The target was signal peptidase I: MSARTAPTRDSPWRRAWRTWILGALLPVWGLTTFGGTLARVDGDSMNETLRSGDVLLLLKYPRWLRAWGLSGVYPRRGDLVVFKGPQDSDYSYETLWGVRHRPYNIKRVLALAGDTVAVRDGRVEVNGRALLERYASEGFVSDQAAIRVPPGHLWVMGDNRRLGESLDSRAYGPVALRDVAGPADLRLWPRPGLIPR

The starting nanobody, with residues numbered sequentially along the chain: ELQLVESGGGLVQAGGSLTVSCAASGSIFSIVAMGWSRQAPGKERELVAEIFSKQKIHYADTVKGRFTISRDNAKNTLYLQMNSLKPEDTAMYYCAAIQRKPGGLGEKKYWGQGTQVTVSG

Predicted structure:
């Protein structure tokens, strides 16, 4: 053991720290800045697809598609989206340290621009056809007269259909596509995997 | 955990007045809205009034001009002053609050257990 294992330079811990910072922290920063970001689900509005405390990876590929003129690829009916609520609804705002702002929310897209949405006999209808909603919790959805989704807008609802559990387009109307931050396709915690459609 | 407890319900003659209150306890932060809903026998629960801030209040058309919602932040108590009561106003009145944690996605709605208001005559 007379070999020089630690020359007069950095200790093994400082070398390991520099290596792991450059090999891990910088790639994580790059991924979160340009590829995706982490978000936590808080609340029960997307039960049982997502539960409070789930950690999601939000991929930024829709920004790339919009930048390339391919915005018609996303979102699709059935996608989960992260968005800010409508500017003209008080349901879209919260107060933090005396300042009102529009926090991000997560819901499922049920209808796109030009679609007609109604609720009849406790079932959601899009374009006159009842949706098969395997993701929706057991519950009683109040009837609603048909509404046409305006251009550039989406109709969103939470998967939790029990009374009052989801604040969505039934309360604040259609969500503008410009307010959509991105998709929610991937859960990292507690069980990694694709989020069921 | 936010907890809501209603009180002040009772029997009132038509044309009378009644105030119901809702005491909030626990985590009181990041509240989007607080409000009152009611459910008459055999009917669906309906929104009565909601307060987002001191200057931003919504009322159902059926109660506009008769009911006044207010919040006392010092006591963490929500009030509903009901005037000119009608038999149609007979229902179980529920306090509700919509809350979210900062930085998270989604929201949670909390309900109280309700207080009965009965308008006779």

Every structure and outcome here came from computational prediction, and none was confirmed by experiment.

## Trial 1: H58L and G104K

The first trial looked at H58L with G104K. Predicted call: binding about unchanged, so the starting design remained the reference. In the binder's CDR2, His58 had only grazed target Asp90, and leucine made no lasting contact. In CDR3, the new Lys104 lay against target Arg40 and Asp42. Any benefit may have been offset by repulsion from Arg40 and the loss of binder Arg100's salt bridge to target Glu94.

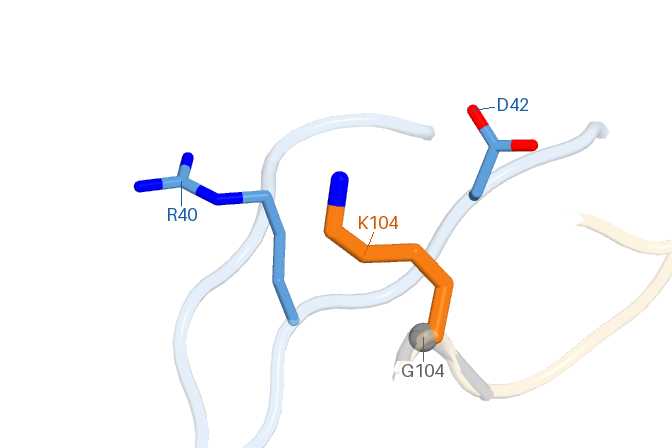
G104K, with the old residue in gray, the new side chain in orange, and target Arg40 and Asp42 in blue. These views use one predicted model apiece and draw its polar contacts as dashes; the discussion ignores those that don't recur across predictions.

## Trial 2: E50V and G106I

With E50V and G106I in place, the target was predicted to be held far more weakly. Binder Glu50 had hydrogen-bonded to target Tyr91, and the backbone of binder Gly106 to target Asn105. Valine cannot make a side-chain hydrogen bond, and isoleucine restricts the backbone, but no reliable binding mode emerged to show which mattered.

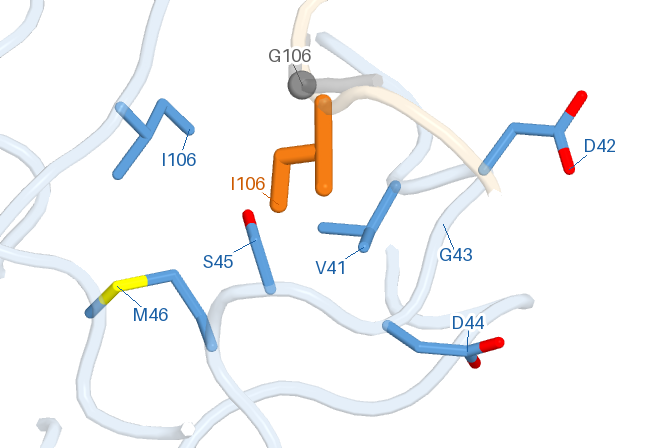
G106I beside target Val41 through Met46 and Ile106.

## Trial 3: S30Q and F52T

Introducing S30Q and F52T was predicted to leave binding roughly intact, and neither was kept. In CDR1, glutamine exchanged Ser30's contact with target Glu94 for a hydrogen bond to the target's Thr95 backbone. Binder Thr52 still touched target Asp90 but lacked the phenylalanine's contact with target Tyr91. A gain and a loss may have cancelled.

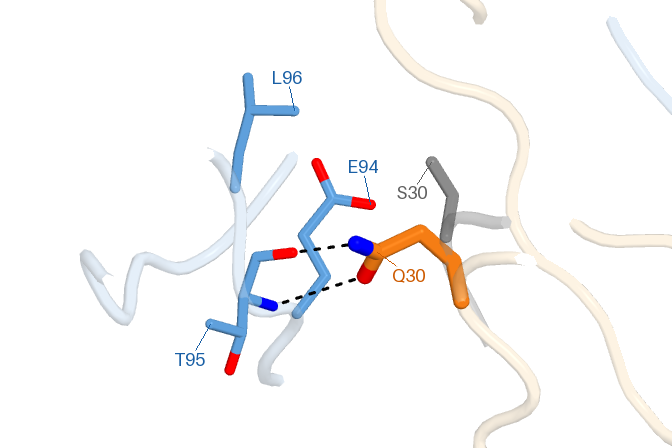
S30Q near target Glu94, Thr95 and Leu96.

## Trial 4: L105E and K108Y

For L105E with K108Y, the predicted call was sharply reduced binding, with no credible placement on the target. Binder Leu105 had nestled among target Ala39, Val82, Tyr104 and Ile106, a largely hydrophobic patch where a carboxylate would probably be costly to bury. Tyrosine also could not reproduce binder Lys108's salt bridge to target Asp44.

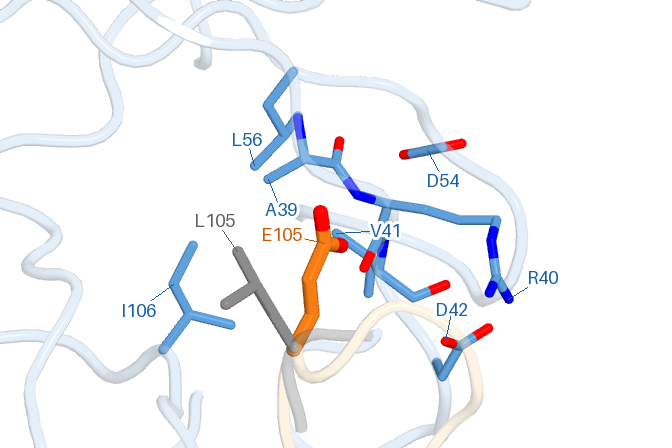
L105E, overlaid on the reference pose, near target Ala39, Val41, Leu56 and Ile106.

## Trial 5: V32Y and G106P

Had V32Y and G106P been adopted, the expected hold on the target would have been much weaker. Binder Val32 had rested against target Tyr91, where a large ring might not fit. Proline at binder position 106 removed a backbone NH and limited the shapes open to the loop. Both explanations were tentative, since the modelled complex was unreliable.

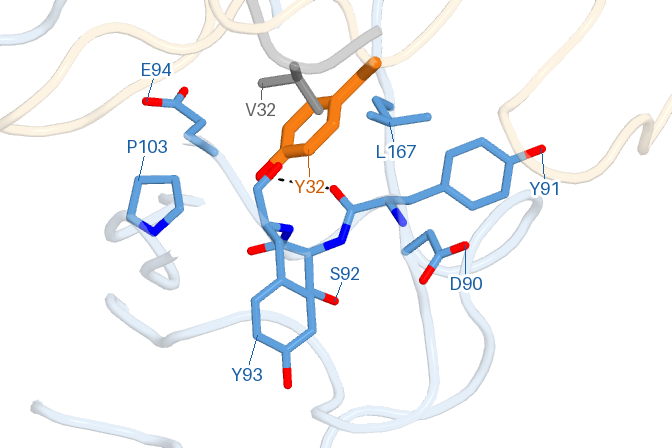
V32Y with target Asp90 through Glu94, Pro103 and Leu167.

## Trial 6: L105V and E107G

Introducing L105V and E107G lowered predicted binding severely and left the nanobody's position uncertain. Binder Glu107 had formed a salt bridge with target Lys107 and hydrogen bonds to target Asn105 and the Leu167 backbone. Glycine removed that side chain altogether, while the shorter valine probably filled the hydrophobic patch less well than leucine.

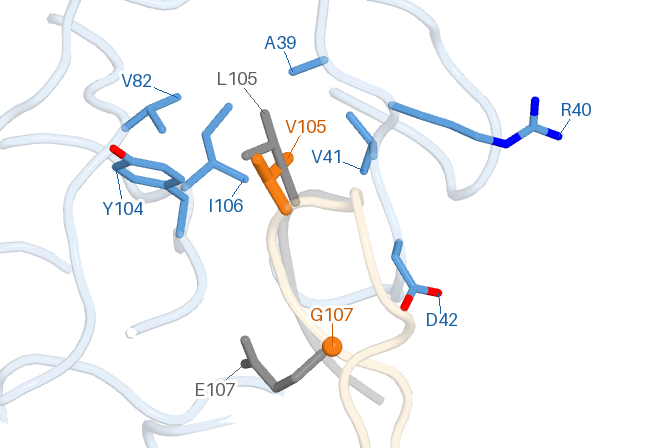
L105V and E107G with target Ala39 through Asp42, Val82, Tyr104 and Ile106.

## Trial 7: G104F and L105F

Next came G104F with L105F. Predicted call: much weaker binding, with no trustworthy pose. Binder Gly104 had only brushed the target, whereas Leu105 combined side-chain packing with backbone hydrogen bonds to target Arg40 and Asp42. Adjacent aromatic rings may have been too bulky for that arrangement, despite being hydrophobic.

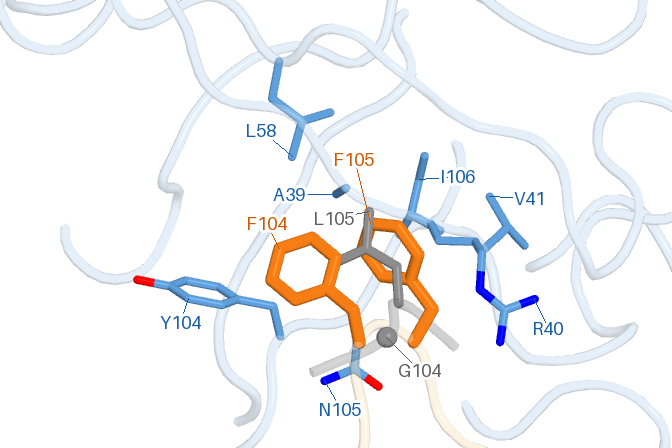
L105F and G104F near target Ala39, Arg40, Leu58, Tyr104 and Ile106.

## Trial 8: G104A and G106P

With G104A and G106P, the target was expected to be held far more loosely, and no convincing complex formed. The glycines flanking binder Leu105 may have let the loop bend into place along the target's strands. Both trials containing G106P fared badly, which cast suspicion on proline without isolating it.

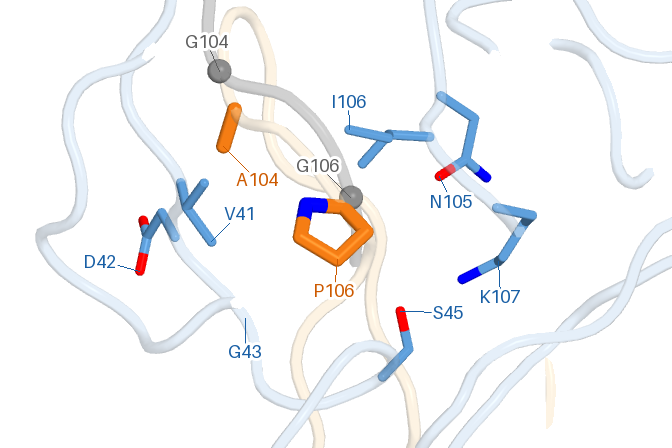
G106P and G104A beside target Val41, Asp42 and Asn105 through Lys107.

## Trial 9: V32A and E107L

Introducing V32A and E107L was predicted to lower binding greatly, leaving no dependable structure to inspect. Leucine could supply neither the charge that paired with target Lys107 nor the glutamate's side-chain hydrogen bonds. As in trial 6, losing that polar network was a plausible cause, though shortening binder Val32 could also have cost contact with target Tyr91.

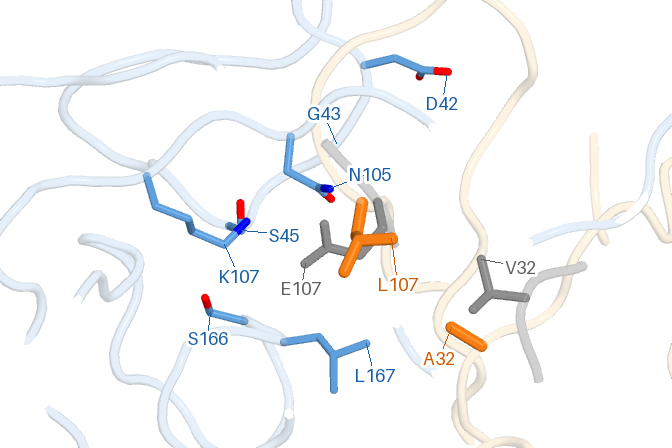
E107L and V32A with target Asp42, Asn105, Lys107 and Leu167.

## Trial 10: S30E and R100Y

This trial looked at S30E with R100Y. Predicted call: enhanced binding, and the variant became the reference. Binder Glu30 hydrogen-bonded to both the side chain and backbone of target Thr95. Binder Tyr100 gave up arginine's salt bridge to target Glu94, but stayed against target Glu94 and Pro103 and bonded to the Tyr91 backbone. Binder Gly106 also switched its backbone bond from target Asn105 to Tyr104. The new hydrogen bonds may have outweighed the lost charge pair, although neither mutation was tested alone.

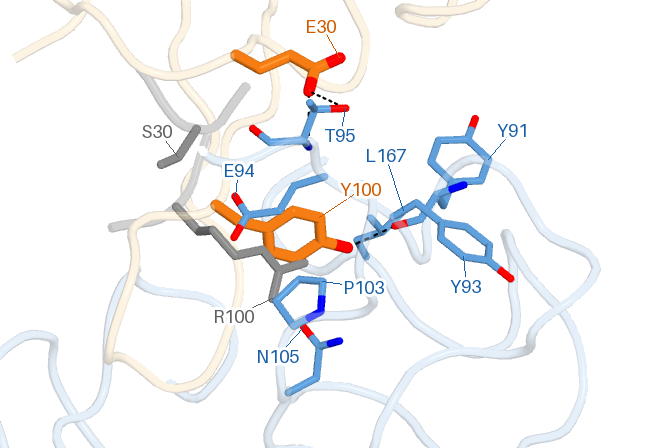
R100Y and S30E with target Tyr91, Glu94, Thr95 and Pro103.

## Trial 11: G104R and G106L

Had G104R and G106L been adopted, the target would have been held more weakly, according to the prediction. Binder Arg104 gained a salt bridge to target Asp42 but sat near the like-charged Arg40. Binder Leu106 contacted target Val41, Gly43, Met46 and Ile106 in place of glycine's backbone bond. The nanobody shifted, and its Glu50 and Tyr100 lost their hydrogen bonds to target Tyr91, suggesting that the added bulk disturbed the wider fit.

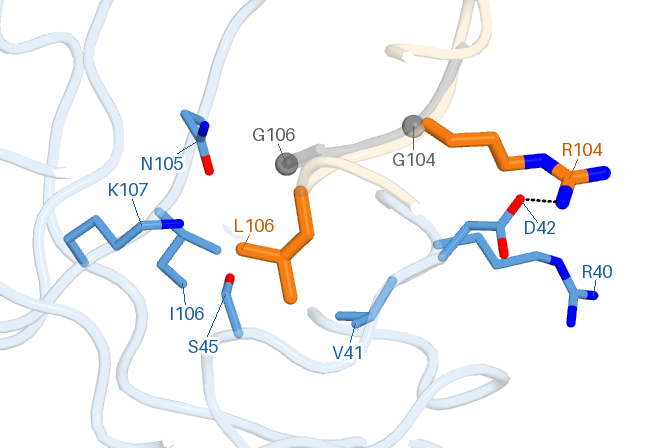
G106L and G104R near target Arg40, Val41, Asp42 and Ile106.

## Trial 12: I98Y and K108R

Introducing I98Y and K108R raised predicted binding, and both were carried forward. Binder Tyr98 retained isoleucine's contact with target Leu167 and added a hydrogen bond to the target's Gly164 backbone. Binder Arg108 formed a salt bridge with target Asp42, where lysine had simply touched target Gly43. The pose moved here too, bringing binder Ala33 onto target Leu167 and binder Phe52 onto target Pro86, while binder Glu30 left target Thr95. The benefit could have come from either mutation or the resulting repositioning.

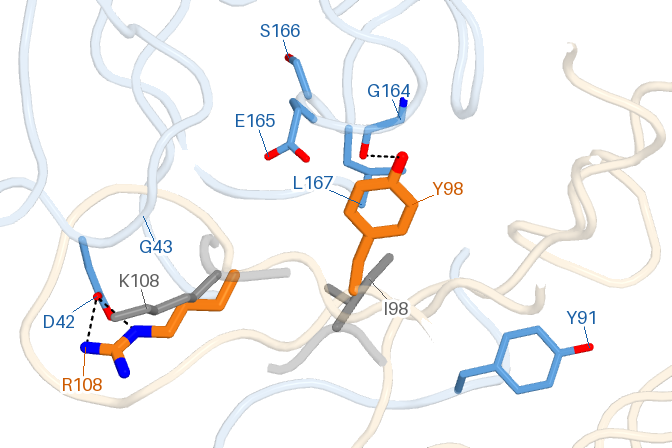
I98Y and K108R with target Asp42, Gly43, Gly164 and Leu167.

## Trial 13: K54L and G106I

For K54L with G106I, the predicted call was a large drop in binding. Binder Lys54's backbone hydrogen bond to target Asp90 disappeared. Binder Ile106 touched target Val41, Met46 and nearby residues, but lost glycine's backbone bond to target Tyr104. Its neighbor Leu105 also lost a backbone bond to target Asp42 and contact with Val82. Again, a side chain at position 106 appeared to gain packing at the expense of backbone pairing.

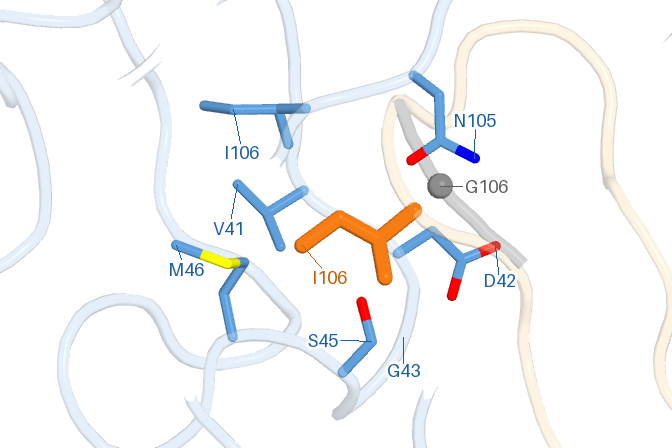
G106I among target Val41, Gly43, Ser45, Met46 and Ile106.

## Trial 14: K54G and Q55D

With K54G and Q55D, the modelled hold on the target was weaker. Binder Gly54 lost the bond to target Asp90, and position 55 made no stable contact before or after. Binder Val32, Phe52 and Tyr100 gained contacts with target Tyr91, while others with target Pro86, Ser89 and Leu167 were lost. This exchange did not clearly explain the decline.

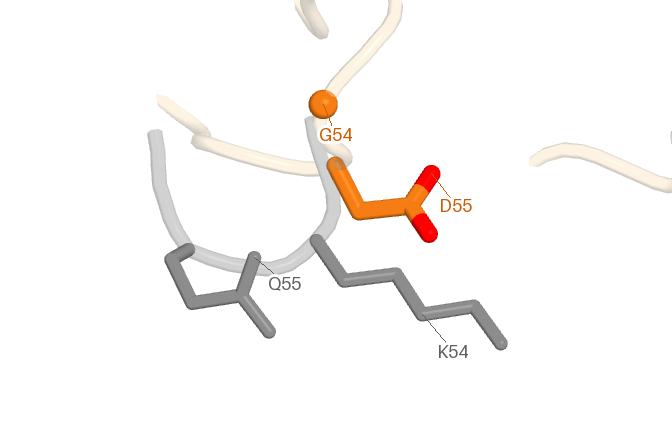
K54G and Q55D, with the reference binder overlaid on the new pose and no target residue near enough to draw.

## Trial 15: F52W and Y98L

Introducing F52W and Y98L was predicted to lower binding. Binder Phe52 had fitted against target Pro86, Asp88, Ser89 and Tyr172. Tryptophan instead lay against target Tyr91 and Leu167, perhaps because it was too large for the original site. Binder Leu98 kept none of tyrosine's contacts, so either mutation could have contributed.

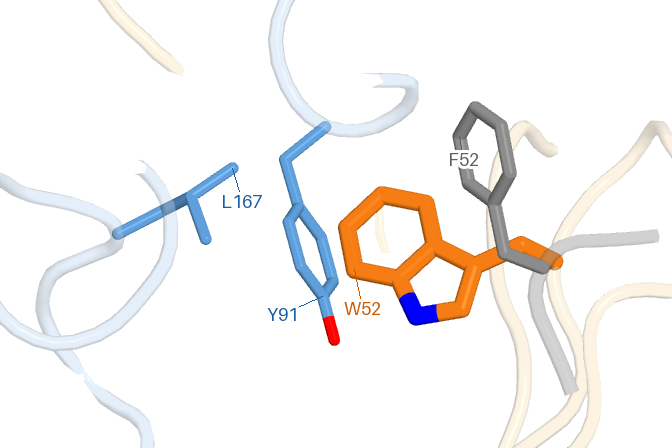
F52W near target Tyr91 and Leu167, with the reference binder overlaid on the new pose.

## Trial 16: Y98S and P102R

This trial paired Y98S with P102R. Predicted call: enhanced binding, making it the reference. Binder Pro102 had scarcely reached target Glu94, whereas arginine formed a salt bridge with it and leaned on target His101. Binder Ser98 lost the bond to target Gly164 but still touched Leu167, and binder Phe29 settled against target Ser92, Tyr93 and Glu94. The new charge pair and CDR1 packing plausibly helped, though serine's own effect remained unresolved.

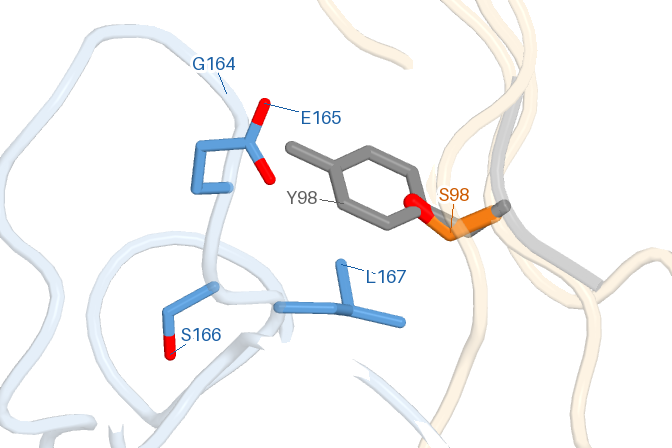
Y98S beside target Gly164 through Leu167.

## What the predictions favored

The best design came from trial 16. It carried S30E, I98S, R100Y, P102R and K108R relative to the start, and was predicted to bind far better, with a confidently modelled interface.

Its sequence: ELQLVESGGGLVQAGGSLTVSCAASGSIFEIVAMGWSRQAPGKERELVAEIFSKQKIHYADTVKGRFTISRDNAKNTLYLQMNSLKPEDTAMYYCAASQYKRGGLGERKYWGQGTQVTVSG

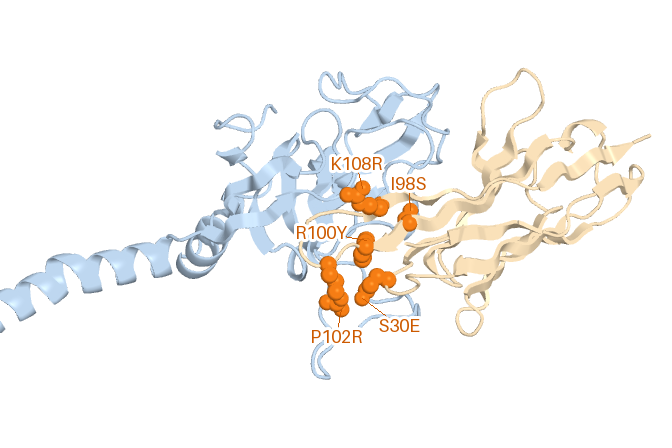
The whole complex, with the target in pale blue, the binder in pale orange, and side chains that differ from the start as orange spheres.

The predictions favored an interface built around binder positions 105 to 107: leucine for the patch formed by target Ala39, Val82, Tyr104 and Ile106, glycine to allow backbone pairing, and glutamate to meet target Asn105 and Lys107. Around that core, they favored arginines at binder positions 102 and 108, facing the target's acidic Glu94 and Asp42, and tyrosine at 100 against target Gly85 and Pro103.

Further support came from binder Phe52 between target Pro86 and Tyr172, and from binder Phe29 and Glu30 along the target's Tyr91 to Glu94 loop. Small side chains at binder positions 32, 33 and 98 sufficed to contact target Leu167.

Because mutations came in pairs, individual preferences remained inferences. Still, the predictions argued against replacing binder Leu105, removing the acid at 107, or putting bulk or proline at 106, even where a larger side chain added contacts.